# Swapping side chains in a minibinder for a DUF934 protein

The target was a DUF934 domain-containing protein from Pseudomonadota.

Target sequence: MSVLIRDGRVVDNLWPLLPEEEGAAAPLPAAGRILLHLPRWLEESRNPQRAACGVWLQPHEDPELLVPDLPTLPVIALSFPVFTDGRAYSQARLLRQRHGFQGELRAVGDVLRDQLSAMARCGFDAFLLRADQSPEAALAALGGGPRPPWPRWP

Starting binder: EEELFMVYFEEDGYEFSLRIERKKDENGNVYFVVEINVTITGGKFDEELFEDAFEIFDEIIKAFIRRQ

A model of the two together, with the target as the first chain:
């Protein structure tokens, strides 16, 4: 089972990804707290229940499509299909620096302890570790302290 | 044989890119080619942006090479 690290500690992994095979027909849960693939997010633009969901982006998908939604998006997950794919670093930097995204920015997929410091510097503040990674080693790579790794946003 | 890693940042008239290739020489020894390219179109030098980008690249390069 994958471990989620946020704010320098292991936390419950809320916000499961809605599977694509279900997504075509499945209703959004009333309580929200799921991640939608970008095509489903765009399809639901007039559904008021979308407001409680987050978005999962693949590396080829353009975060500029989320700009109108950034002030209220609670979570954006950016995918590393393999650790040698650098595109999610670029997406994170764009969201944080150009657009001032304030919500949780989550690294998912092939997330290894060796990458965490670089990810944090690019704007990631949540890390869904690959199952074979030690949570203790990952916390140490991030500095391991009780302080958040990022400045607080308004 | 070879593995290509690429990252791009575009900010305030700067474009930063990082490329890393894993290669082998004629004797089978592994080596890495690291390329950093910066294009400046804004006309003024922003030392803080420049240094921040290179610090990020340093962390990425180290993470990539340590996993090889």

All structures and binding effects here are model predictions, and experiments might show otherwise.

## 1. F9Y and E11Y

In the model, F9Y with E11Y rendered the binder less sticky toward the target than the starting design, which remained the baseline, meaning the best design so far. On the binder's first strand, Tyr9 lay against target Ser90 and Arg93 as Phe9 had. Tyr11 kept Glu11's contact with target Gln97 but lost its salt bridge to Arg93, a plausible cost of removing the negative charge.

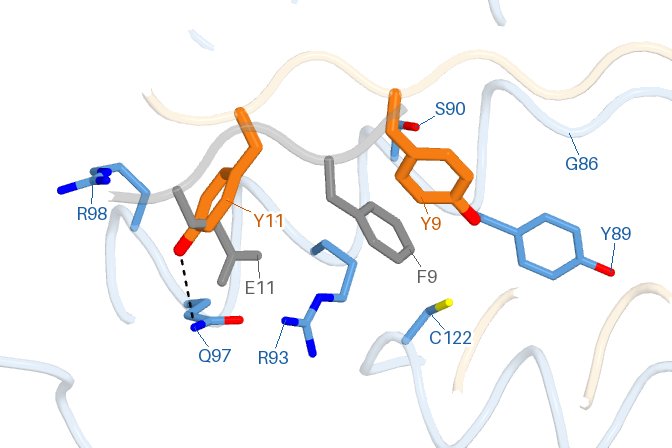
F9Y and E11Y near target Ser90, Arg93 and Gln97, with old side chains gray, new ones orange and target residues blue. Here and below, any dashes link polar atoms that lie close in one sampled model; the text follows the consensus of the predictions, so the two can differ.

## 2. Y8D and D58A

One would expect the Y8D, D58A variant to bind more tightly, and it became the baseline. Binder residue 8 hydrogen-bonded to target Ser90 through its backbone, so changing the side chain left that bond intact. Residue 58, in the binder's helix, made no lasting target contact in either form. The contacts did not explain the gain.

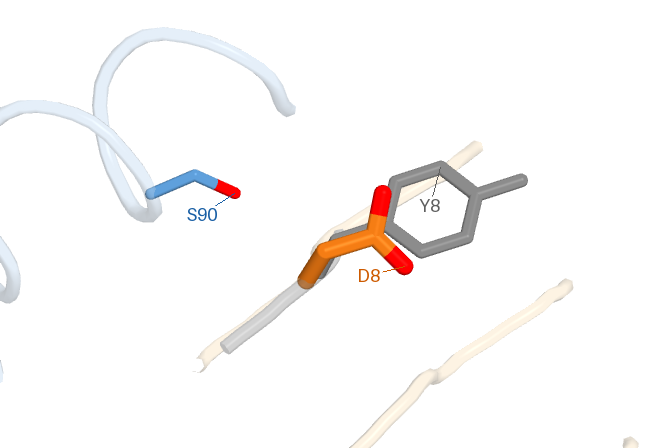
Y8D beside target Ser90.

## 3. D8S and R67K

Edited by D8S and R67K, the binder was predicted to bind less strongly, and both swaps were dropped. Ser8 retained the backbone bond to target Ser90. In the helix, Lys67 still rested against target Phe83 and Leu112 but lacked Arg67's salt bridge to Asp114, despite also being positive. Neither swap could be blamed individually.

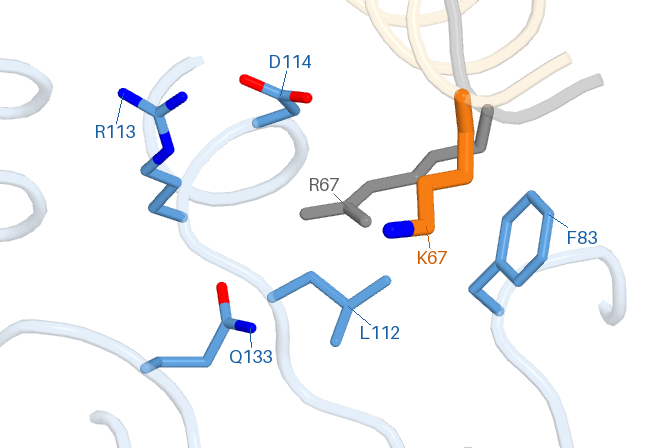
R67K near target Phe83, Leu112 and Asp114.

## 4. M6W and D52W

M6W with D52W was predicted to reduce affinity greatly, so the baseline stood. Where Met6 had only grazed the target, Trp6 leaned on Arg87 and formed a backbone hydrogen bond with Gly86. In the helix, Trp52 touched target Arg93 and Cys122 but gave up Asp52's salt bridges to Arg93 and Arg121. Binder Glu10 also lost a salt bridge to target Arg98. The added surface apparently could not repay the lost charge pairing.

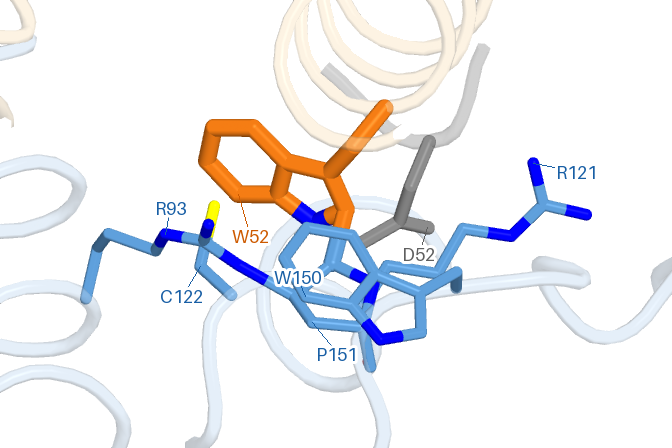
D52W among target Arg93, Arg121 and Cys122.

## 5. R67H

R67H seemed to leave predicted affinity about where it was, and was not kept. Binder His67 stayed against target Phe83 and Leu112, losing both the salt bridge to Asp114 and the close approach to positively charged Arg130. Lost attraction and relieved repulsion may have balanced. The missing salt bridge alone was therefore a poor explanation for variant 3.

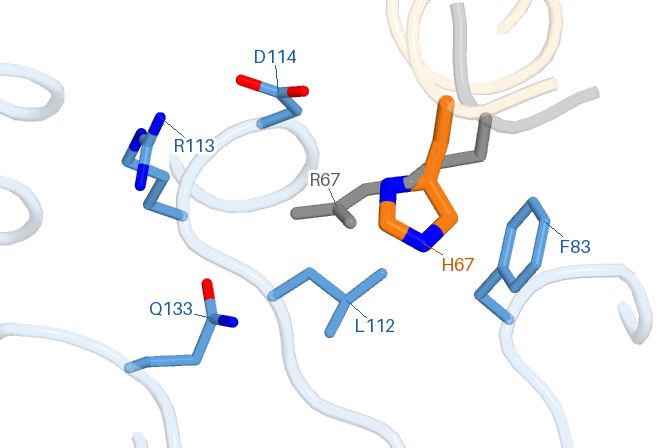
R67H near target Phe83, Leu112 and Asp114.

## 6. F5Y, D52V and R67V

F5Y, D52V and R67V together made the modelled binder far less sticky, and all were discarded. Strand residue Phe5 had covered target Thr84, Asp85, Gly86 and Tyr89, whereas Tyr5 reached only Thr84. Val52 touched target Arg93 but could form no salt bridge, and the short Val67 retained only Phe83. Binder Glu10 again lost its charge pairing with target Arg98. Any of these losses could have contributed.

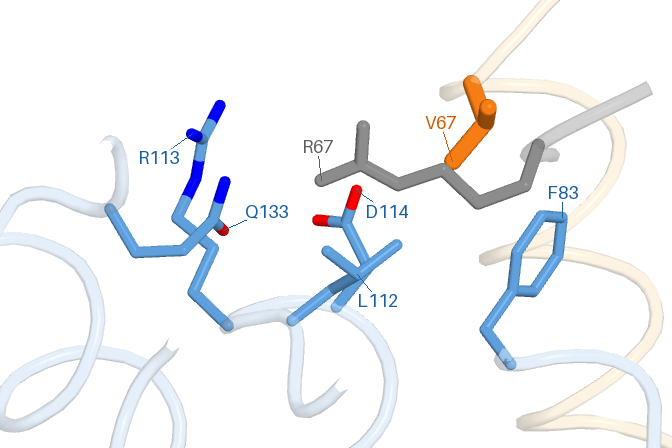
R67V near target Phe83, Leu112 and Asp114.

## 7. E59W and F64Y

The E59W, F64Y variant would be expected to bind about as tightly as the baseline, which stayed. In the helix, Trp59 exchanged Glu59's hydrogen bond to target Ser117 for broad contact with Ser117, Ala118, Arg121 and Pro146. Tyr64 met target Thr84 as Phe64 had. The larger surface may have offset the lost bond and a broken salt bridge between binder Asp52 and target Arg121.

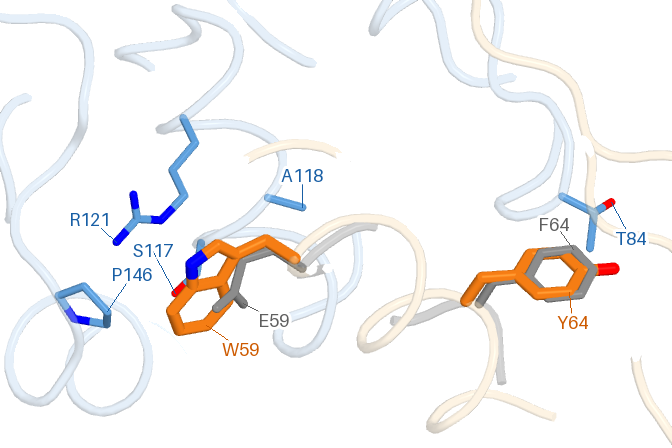
E59W and F64Y near target Thr84, Ser117, Ala118, Arg121 and Pro146.

## 8. F5M

With F5M alone, the binder was predicted to bind more strongly, giving a new baseline. Met5 sat against target Thr84 and Gly86 but gave up Phe5's contacts with Asp85 and Tyr89. A flexible nonpolar chain may fit this spot more comfortably than a rigid ring, although the contacts themselves showed no gain.

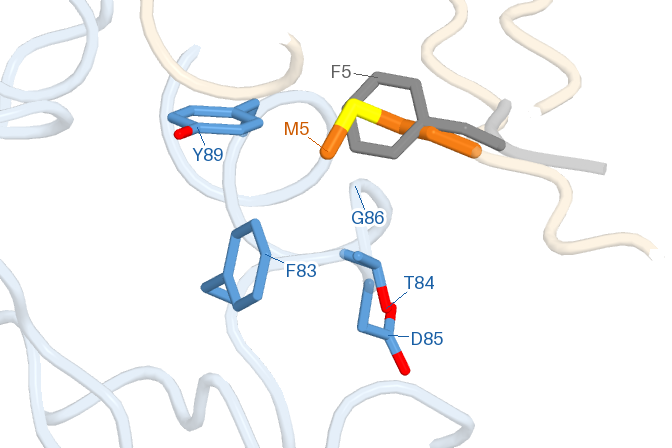
F5M near target Thr84, Asp85, Gly86 and Tyr89.

## 9. F9A and F64L

F9A with F64L was predicted to cut affinity sharply, and the pair was set aside. Leu64 kept Phe64's contact with target Thr84, but Ala9 reached only Arg93, no longer Ser90. Binder Glu10 also lost its backbone bond to target Arg98, and Asp52 its salt bridge to Arg93. The ring at position 9 may have supported these neighboring interactions, though F9A was never tested alone.

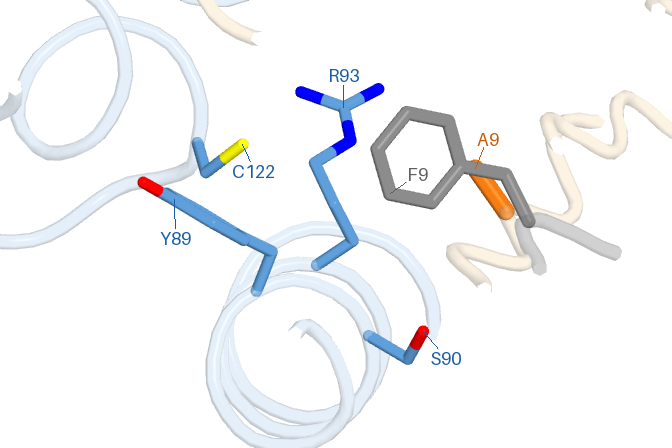
F9A near target Ser90 and Arg93.

## 10. G43E

G43E appeared to leave computed affinity essentially unchanged and was not adopted. In this binder loop, neither glycine nor glutamate made steady contact with the target, so the added charge had no evident partner.

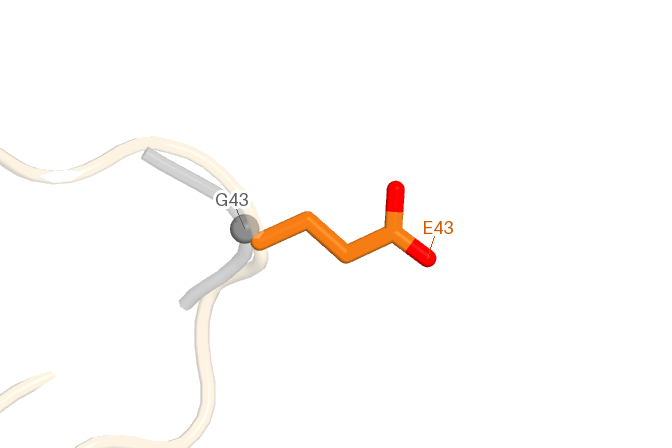
G43E, with no target residue close enough to be drawn.

## 11. E55A and I60V

E55A with I60V rendered the binder less sticky in the prediction, so the baseline held. In the helix, Ala55 still touched target Arg121 but could not make Glu55's salt bridge. Val60 still met target Tyr89, with one carbon fewer than Ile60. Lost charge pairing, thinner packing or both probably mattered.

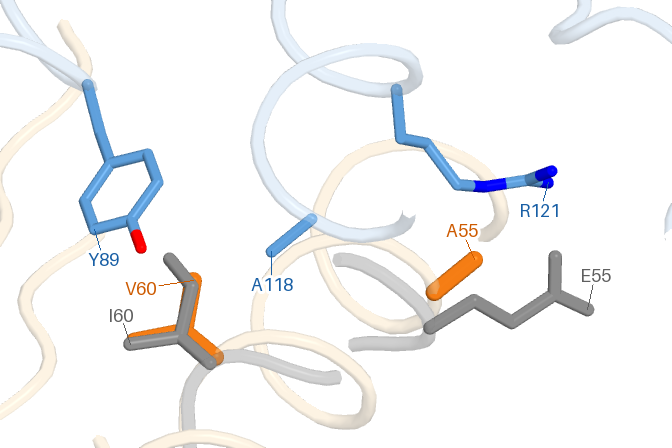
E55A and I60V near target Arg121 and Tyr89.

## 12. D52E

One would expect the D52E variant to bind about as tightly as the baseline, and it was not retained. The longer binder Glu52 kept the salt bridge to target Arg93 but lost the one to Arg121. Together with variants 4 and 6, this suggested that an acid facing Arg93 mattered more than its length.

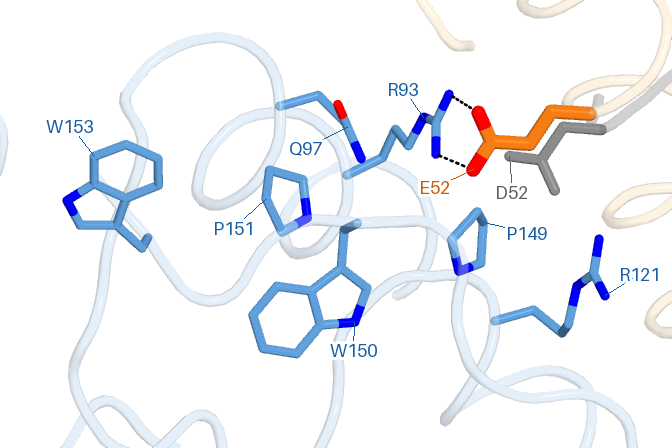
D52E near target Arg93 and Arg121.

## 13. M6Q, E10D and R67H

Carrying M6Q, E10D and R67H, the binder was predicted to bind roughly as strongly, and the baseline remained. Gln6, like Met6, only brushed target Gly86 and Arg87. The shorter Asp10 preserved Glu10's backbone bond and salt bridge to target Arg98. His67 again kept target Phe83 and Leu112 without pairing with Asp114.

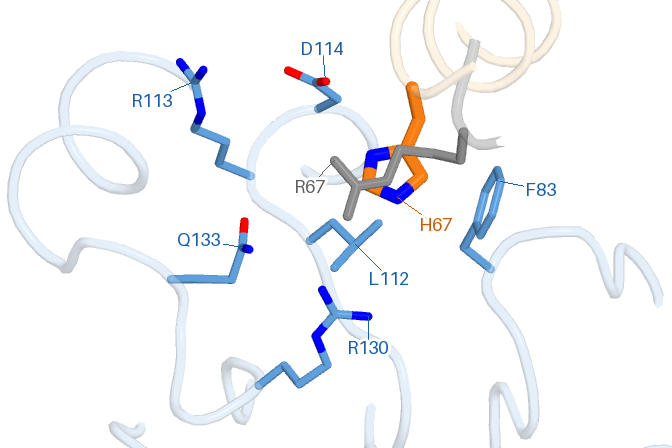
R67H near target Phe83, Leu112, Asp114 and Arg130.

## 14. E3R

E3R was predicted to roughly preserve affinity and was not taken up. Early in the binder's strand, Glu3 by now scarcely reached target Thr84, and Arg3 had no steady contact. Reversing the charge evidently disturbed little.

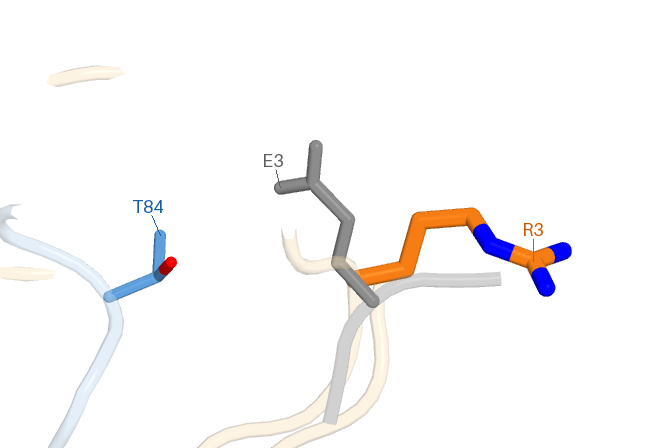
E3R near target Thr84.

## 15. L4T, D52E and A53I

L4T, D52E and A53I together appeared to leave predicted affinity higher, and this variant became the baseline. Thr4 skimmed target Thr84 as Leu4 had, Glu52 paired with Arg93 alone, and Ile53 lightly touched Arg93, which Ala53 had not. Binder Met5 also gained contact with target Tyr89. Since D52E alone had been neutral, the gain probably involved the other swaps, perhaps through a subtly different fit.

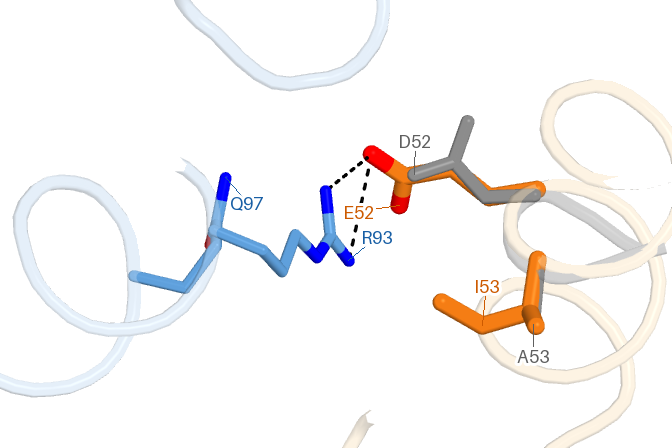
D52E and A53I near target Arg93 and Gln97, with the old binder laid onto the new pose.

## 16. E10D and R67H

E10D with R67H made the modelled binder neither appreciably more nor less sticky, and neither swap was kept. Asp10 held target Arg98 as Glu10 had. His67 touched target Phe83, Leu112 and Asp114, this time replacing the salt bridge to Asp114 with a hydrogen bond. Both substitutes seemed able to do much the same job as the originals.

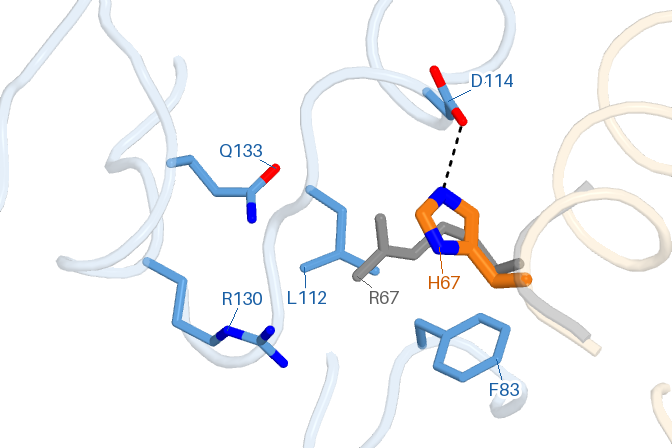
R67H near target Phe83, Leu112 and Asp114.

## 17. D8Y, E59D and R67H

The D8Y, E59D, R67H variant would be expected to bind about as tightly, leaving the baseline in place. Restored Tyr8 kept the backbone bond to target Ser90, hinting that Asp8 was not essential. Asp59 retained the hydrogen bond to target Ser117 and gained a salt bridge to Arg121, while His67 kept Phe83 and Leu112 but lost Asp114. These changes may have cancelled.

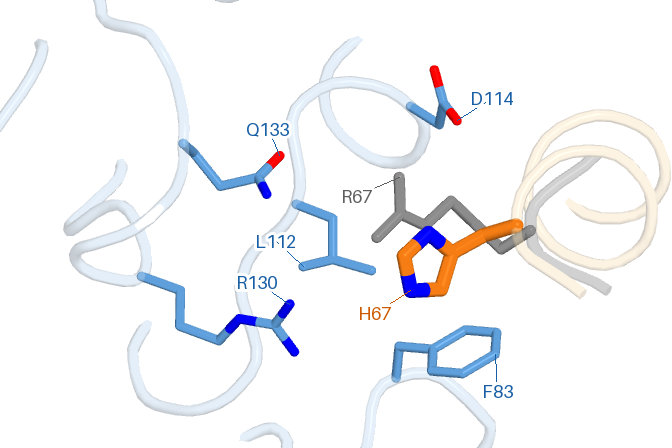
R67H near target Phe83, Leu112, Asp114 and Arg130.

## What the target wants from a binder

The best design was variant 15, carrying L4T, F5M, Y8D, D52E, A53I and D58A. It was predicted to bind far more strongly than the start, with a confidently modelled interface.

Final binder: EEETMMVDFEEDGYEFSLRIERKKDENGNVYFVVEINVTITGGKFDEELFEEIFEIFAEIIKAFIRRQ

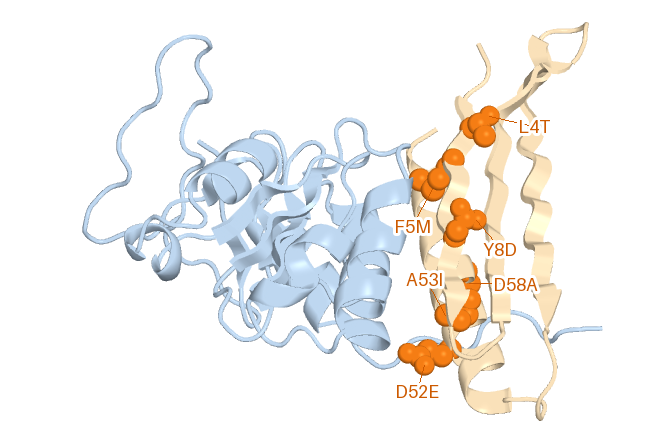
The final complex, with the target pale blue, the binder pale orange and side chains that differ from the start as orange spheres.

The predictions favored a binder strand and helix that combined nonpolar packing with acids facing the target's arginines. On the strand, Met5 was preferred to phenylalanine against target Thr84 and Gly86, Val7 covered Gly86 and Tyr89, and Phe9 lay against Ser90 and Arg93. The backbones of binder residues 8 and 10 bonded to target Ser90 and Arg98. Along the helix, Ile56 met target Arg121, Ile60 met Tyr89, and Phe64 met Thr84.

The favored designs kept binder Glu11 and an acid at 52 for target Arg93, Glu55 for Arg121, and either acid at 10 for Arg98. Binder position 59 appeared to accept an acid or tryptophan, and position 67 took arginine or histidine against target Phe83 and Leu112. Swaps at binder positions 3 and 43 made little difference.

The predictions argued against removing the acids at binder positions 11, 52 and 55, shrinking Phe9 or Ile60, and placing tyrosine at 5 or 9, or lysine or valine at 67. Each of these cautions came from combined swaps, so the individual costs remained uncertain.